Client: What surface of the target does this minibinder cover? The target is a DUF4224 domain-containing protein.

Target sequence: MTSLLLSSDELHALTGYRMAARQLKALHQAGFHRARKGPTGAVILERAHYEAICAGVQQAKRPKVIPPVLNERGGRI

Starting binder: HNSSFSYRAARREFLRNLPRYIIVFRGMMNAGKYREALEMMREILKGDRRLYREFRRKVEEYRRKGISARELAEDILRMLEEHFSQ

Here is the predicted structure of the unmutated complex.
């Protein structure tokens, strides 16, 4: 099991920012409202919270309509 | 059906959520899950006709030119970030 909190490198890779204030603004704008500064000034984001939001994004966007879709072109990318 | 009114409301909601979609997409790319990220984004972009058309166009280009899933995902991310920042 990895860290319970996202690492500094993971936060930088997710937001594109290294500065904590900008990371936090981006995360809040994206709906990660549990993100906050810790006592060292670094952003704290729980991995479980991050994963829950990710799962919600995937689930909320599953089409309900008969899957038309996806003729030959709608297959796997 | 008032497509223009309904479209405007749906587009506004899509744009409100776009920052979240971008971060989730980046996270999957960082984990090396490029095909999964592209599959997720394909489903999400069905909610925005313009972006979906551009996405499909880039996928066709990928297939024709043999561009890797990683390179395609990077191109899609750039497209999304440009669209969000306008």
């Amino acid at each position: 099991m990895t860290s319970l909190l996202l690492s500094s490198d993971e936060l930088h890779a997710l937001t594109g920012y290294r500065m904590a204030a900008r990371q936090l603004k981006a995360l809040h704008q994206a709906g990660f409202h549990r993100a906050r500064k810790g006592p060292t000034g670094a952003v704290i984001l729980e991995r479980a919270h991050y994963e829950a939001i990710c799962a919600g994004v995937q689930q909320a966007k599953r089409p309900k309509v008969i899957p038309p879709v996806l003729n030959e072109r709608g297959g796997r990318i | 059906h008032n497509s223009s009114f309904s479209y405007r409301a749906a587009r506004r909601e899509f744009l409100r959520n776009l920052p979240r979609y971008i971060i989730v997409f980046r996270g999957m790319m960082n984990a090396g899950k490029y095909r999964e990220a592209l599959e997720m984004m394909r489903e999400i972009l069905k909610g925005d006709r313009r972006l979906y058309r551009e996405f499909r166009r880039k996928v066709e280009e990928y297939r024709r030119k043999g561009i890797s899933a990683r390179e395609l995902a990077e191109d899609i991310l750039r497209m999304l970030e440009e669209h969000f920042s306008q």

Consultant: It covers a largely helical, nonpolar patch. On binder helix 1, P19, R20, Y21, I23 and V24 together lie against target L14, Q29, A30, F32, I53, C54 and V57. Binder R20 hydrogen-bonds to the target backbone at A30, as R26 and N30 do at A13. From helix 2, binder M40 meets target Q58. All structures and outcomes here are computed, not measured.

Client: Each trial alters the best binder so far, the incumbent. Would R26Y+F55Y+V59I bind better or worse than the start?

Consultant: Far worse, by prediction. Binder R26 bonds to target A13, whereas the variant has no reliable placement. Since binder F55 and V59 make no steady contact, I suspect R26Y, though it isn't isolated.

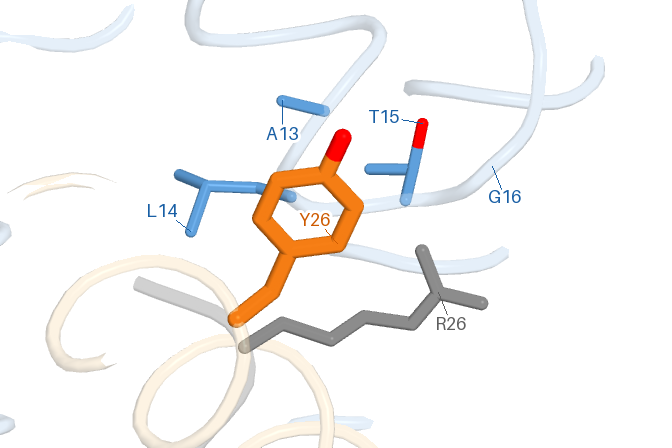
R26Y near target A13, L14, T15 and G16, with the old side chain gray, the new one orange and target residues blue. Only one of the repeated predictions is pictured each time, with dashes for its possible hydrogen bonds; the text counts only contacts that most of the models share.

Client: I'm curious whether P19A+G27D+K46R leaves the target bound more firmly.

Consultant: No, far less firmly in the model, with no dependable pose. Binder P19 rests on target Q29 and A30, and binder G27 grazes target L14 and Y50. Aspartate may bury a charge there, but the blame could be shared.

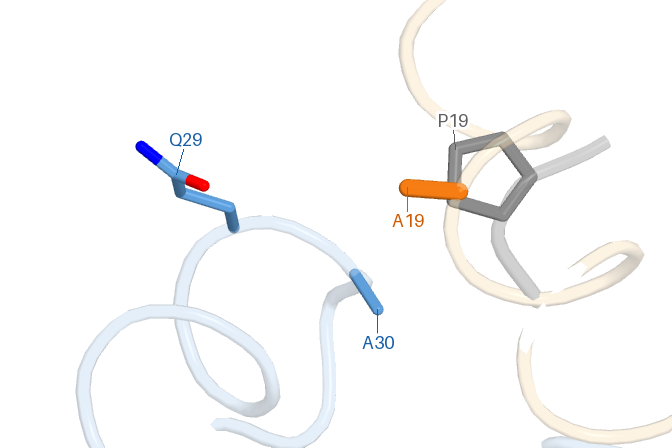
P19A beside target Q29 and A30.

Client: Does R26S alone bring about stronger binding?

Consultant: No, predicted binding weakens greatly, and the pose becomes uncertain. Arginine is a long hydrogen-bond donor, and serine is probably too short to replace its bond to the backbone of target A13.

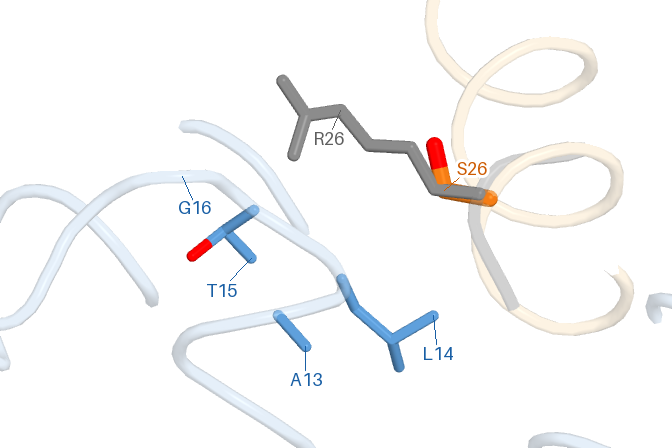
R26S beside target A13, L14, T15 and G16.

Client: Would G27E+I44R+R63M bind better or worse?

Consultant: Far worse, the prediction says, with no clear docking. Binder G27 skims target L14 and Y50, binder I44 skims target V57, and binder R63 has no steady partner. Long charged side chains may suit those nonpolar neighbors poorly, but their effects can't be separated.

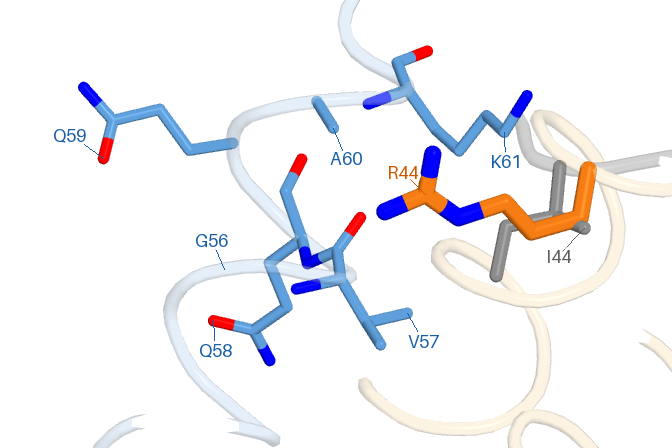
I44R near target V57, Q58, A60 and K61.

Client: Does P19M+R56Y+R63V hold the target more firmly?

Consultant: No, far less firmly as modelled, and no convincing pose remains. Of these binder positions, only P19 has steady contacts, with target Q29 and A30. Flexible methionine may be a poor substitute for its compact ring, though the helix 3 substitutions could contribute.

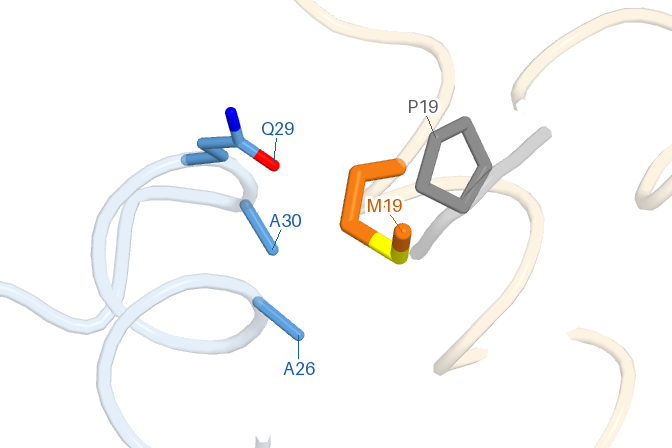
P19M near target A26, Q29 and A30.

Client: Does G27A+M40A+S68Y strengthen binding?

Consultant: No, computed binding weakens sharply, leaving no trustworthy pose. G27A adds a methyl near target L14 and Y50, M40A shortens the side chain that meets target Q58, and S68Y alters a loop without steady contacts. Crowding and lost packing are both plausible.

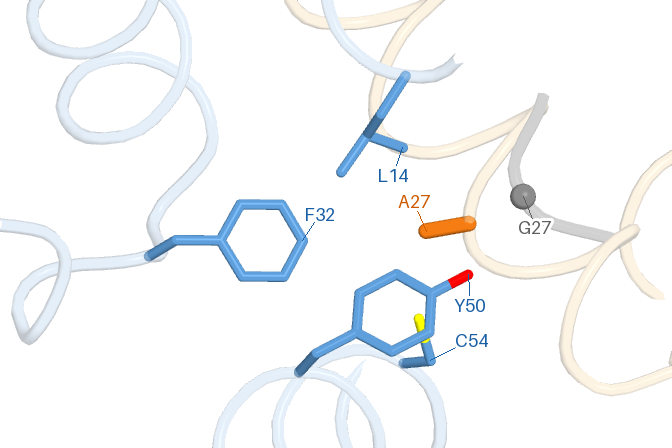
G27A among target L14, F32, Y50 and C54.

Client: Would I44L bind better or worse?

Consultant: Better, by prediction, so it becomes the incumbent. On binder helix 2, I44 only brushes target V57, whereas L44 lies against target K61. The pose shifts, and binder M40 gains target V57. Leucine branches farther from the backbone, which may help it reach the lysine's nonpolar stem.

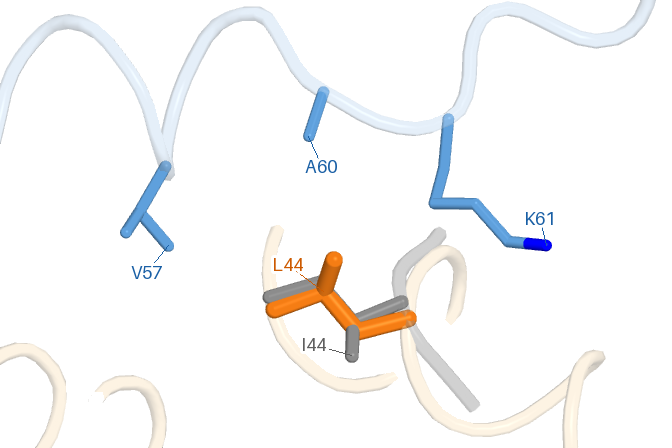
I44L beside target V57, A60 and K61.

Client: I wonder whether P19L+I23W+F84N grips more firmly than this incumbent.

Consultant: No, the predicted grip is far looser, with no settled pose. Binder I23 nestles among target L14, L27, A30 and F32, where tryptophan is probably too large. However, binder P19 and F84 both touch target Q29, so any of the three substitutions could matter.

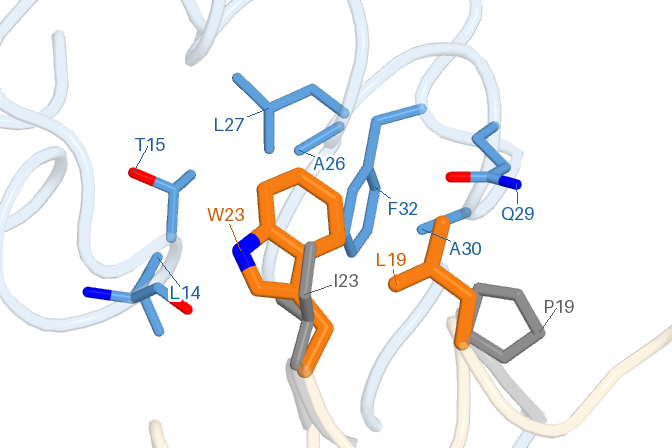
I23W and P19L near target L14, L27, Q29, A30 and F32.

Client: Does I23Y+L44S+G47E give stronger binding?

Consultant: No, modelled binding is much weaker and the placement unreliable. Tyrosine may crowd the nonpolar pocket around binder I23, while serine may forfeit leucine's contact with target K61. Binder G47 has no steady contact to lose, and the individual effects are unresolved.

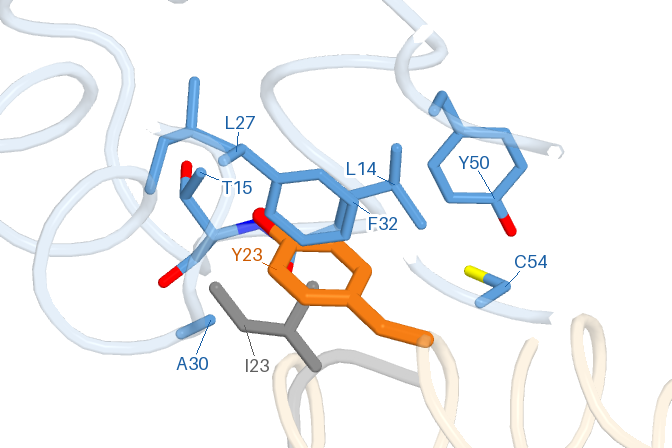
I23Y among target L14, L27, A30 and F32.

Client: Would R42T bind better or worse?

Consultant: Neither; it is predicted to be about the same, and the incumbent stays. On helix 2, binder R42 leans on target I77, while threonine has no steady partner. That contact appears dispensable.

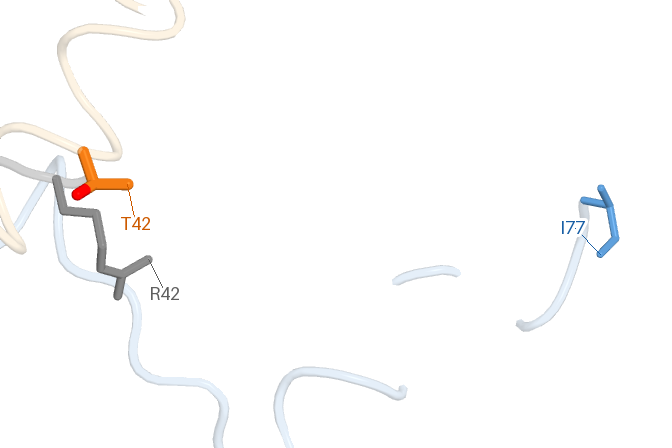
R42T with target I77.

Client: Does E54R+F84E+S85A leave the target more firmly bound?

Consultant: No, about as firmly in the model, so it isn't kept. Binder position 84 lets go of target Q29, and binder M40 loses target V57 as the pose shifts. The other two positions have no steady contact before or after. The losses seem cheap, or else are offset.

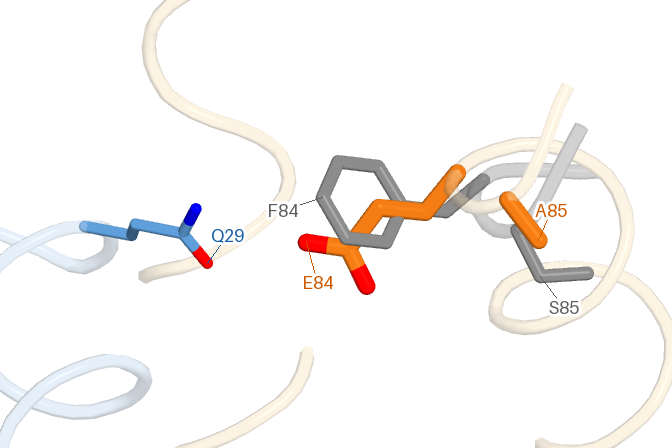
F84E and S85A with target Q29.

Client: Does P19Y bring about stronger binding?

Consultant: No, expected binding falls steeply, with no credible pose. This single substitution shows that binder position 19 is sensitive. Proline presumably fits against target Q29 and A30, or shapes helix 1, in a way tyrosine cannot.

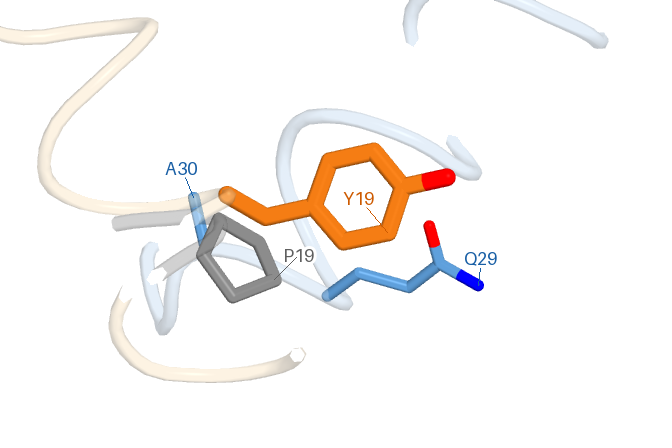
P19Y beside target Q29 and A30.

Client: Would S6L+L44I+F84E bind better or worse?

Consultant: Better, as computed, and all three enter the incumbent. Binder L6 gains a nonpolar contact with target V65 that serine lacks. Binder position 44 trades target K61 for a faint touch on V57, and binder position 84 releases target Q29. In the shifted pose, binder P19 also leaves Q29, and binder N30 rests against target A13 instead of hydrogen-bonding. S6L is a tempting explanation, but it isn't tested alone.

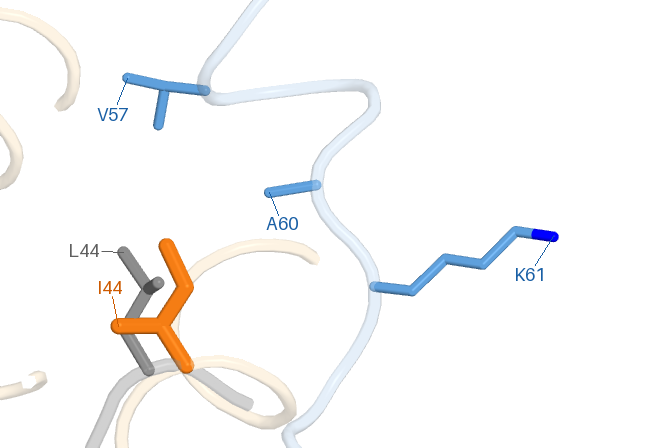
L44I beside target V57, A60 and K61.

Client: I'd like to know whether P19Y+V24W holds the target more firmly.

Consultant: No, far less firmly by prediction, without a definite pose. Binder P19 sits on target A30, and binder V24 on target C54 and V57. Tryptophan may overfill valine's space, but P19Y is already damaging alone, so this says little about V24W.

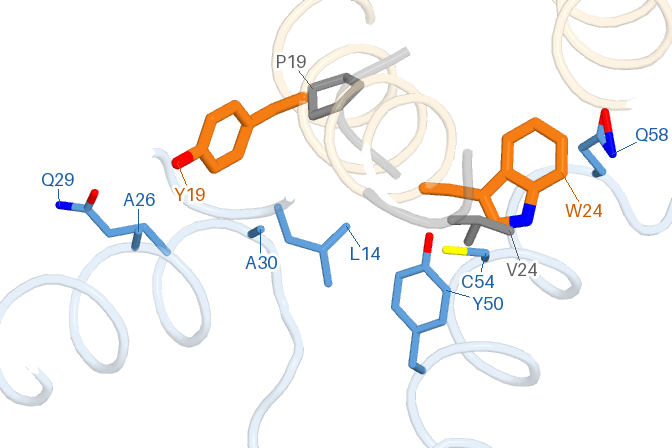
V24W and P19Y near target L14, Q29, A30, Y50 and C54.

Client: Does I44W produce stronger binding?

Consultant: No, predicted binding weakens greatly. Tryptophan presses on target V57, which isoleucine only grazes, and binder N30 regains its bond to target A13. Yet binder R26 loses target L14, and binder M28 loses target Q58. The large ring may improve its own contact at the expense of the wider fit.

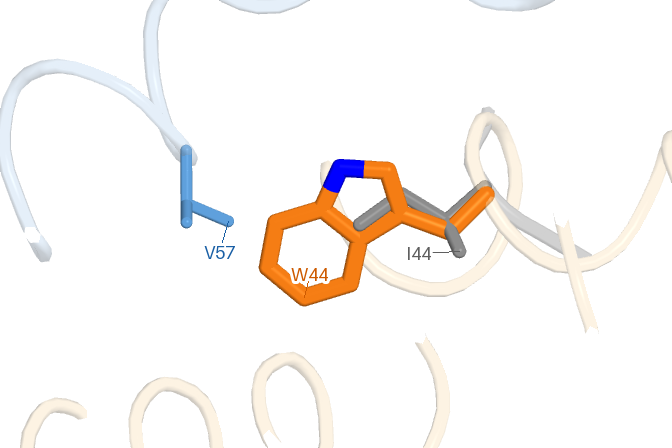
I44W beside target V57.

Client: Would I44L+K46R bind better or worse?

Consultant: Better in the model, and both carry forward. Binder K46 sits near the like charge of target R62, whereas R46 has no steady contact. Arginine is still positive, so any relief from repulsion probably reflects positioning. Binder L44 merely brushes target V57, as I44 does, while the pose shifts and binder R42 meets target I77. Neither substitution earns sole credit.

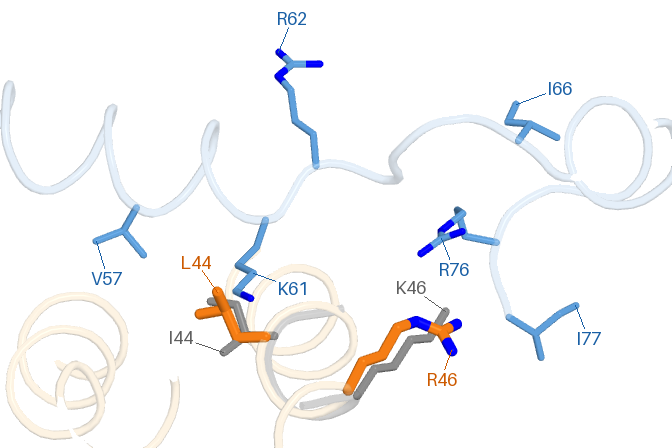
K46R and I44L with target V57, K61, R62 and I77.

Client: Is the target bound more firmly with R42F?

Consultant: No, far less firmly, as predicted. Binder position 42 loses target I77, the pose shifts, and binder N30 comes off target A13. R42T also loses I77 yet makes little difference in an earlier incumbent, so the contacts don't fully explain this drop.

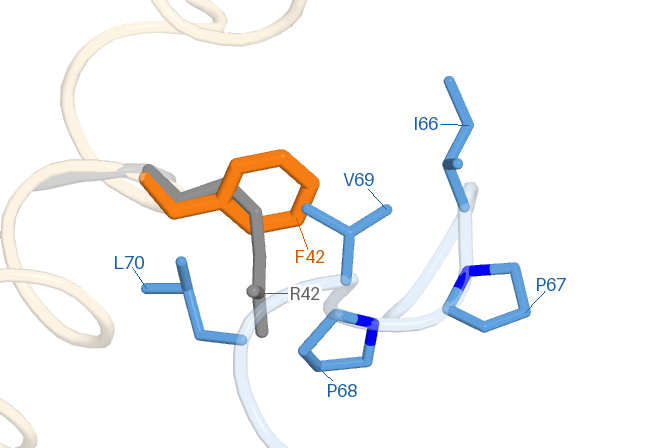
R42F with target I66, P67, P68, V69 and L70.

Client: Does G47R bring about stronger binding?

Consultant: Yes, stronger binding is predicted, and the substitution is kept. Glycine has no steady contact, whereas arginine reaches from helix 2 to hydrogen-bond with the backbone of target A60 and K61. Carbonyls near a helix end are often free to accept such bonds, which may explain the gain. As the pose shifts, binder M40 gains target V57 and K61, and binder R42 leaves target I77.

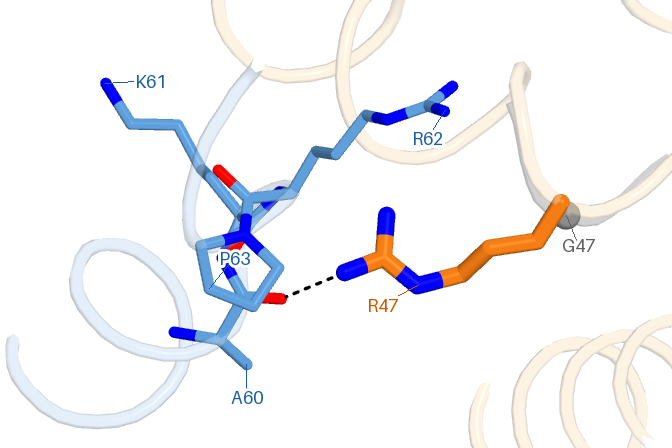
G47R beside target A60, K61, R62 and P63.

Client: Which design is best overall?

Consultant: The one carrying S6L+I44L+K46R+G47R+F84E. It is predicted to bind far better than the start, with a confidently modelled interface.

Final binder: HNSSFLYRAARREFLRNLPRYIIVFRGMMNAGKYREALEMMRELLRRDRRLYREFRRKVEEYRRKGISARELAEDILRMLEEHESQ

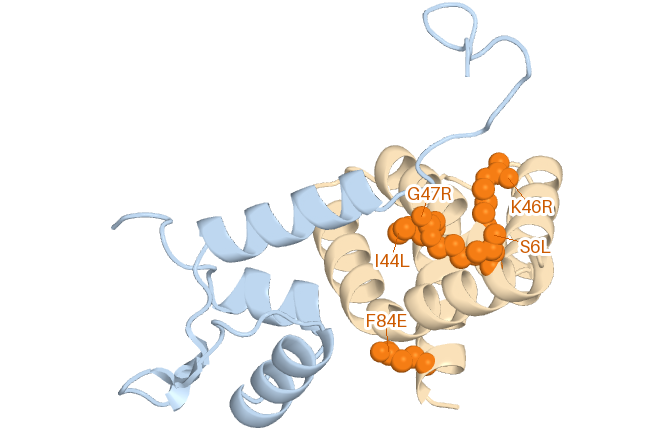
The final complex, with the target pale blue, the binder pale orange and side chains that differ from the start as orange spheres.

Client: What does this target want from a binder?

Consultant: The predictions favor compact nonpolar side chains along binder helix 1: P19 on target A30, I23 among target L14, L27, A30 and F32, and V24 on target C54 and V57. Beside them, binder Y21 covers target V57 and binder N30 meets target A13. They also favor long donors that reach the target's backbone: binder R20 to A30, R26 to A13, and R47 to A60 and K61. On helix 2, binder M40, E43 and L44 gather around target K61, with leucine the best-supported choice at position 44.

The clearest substitutions to avoid are P19Y, R26S, R42F and I44W, each predicted to be very harmful alone. Large aromatics at binder positions 23 and 24, and replacements for G27, also look unfavorable, although that evidence comes only from combined substitutions.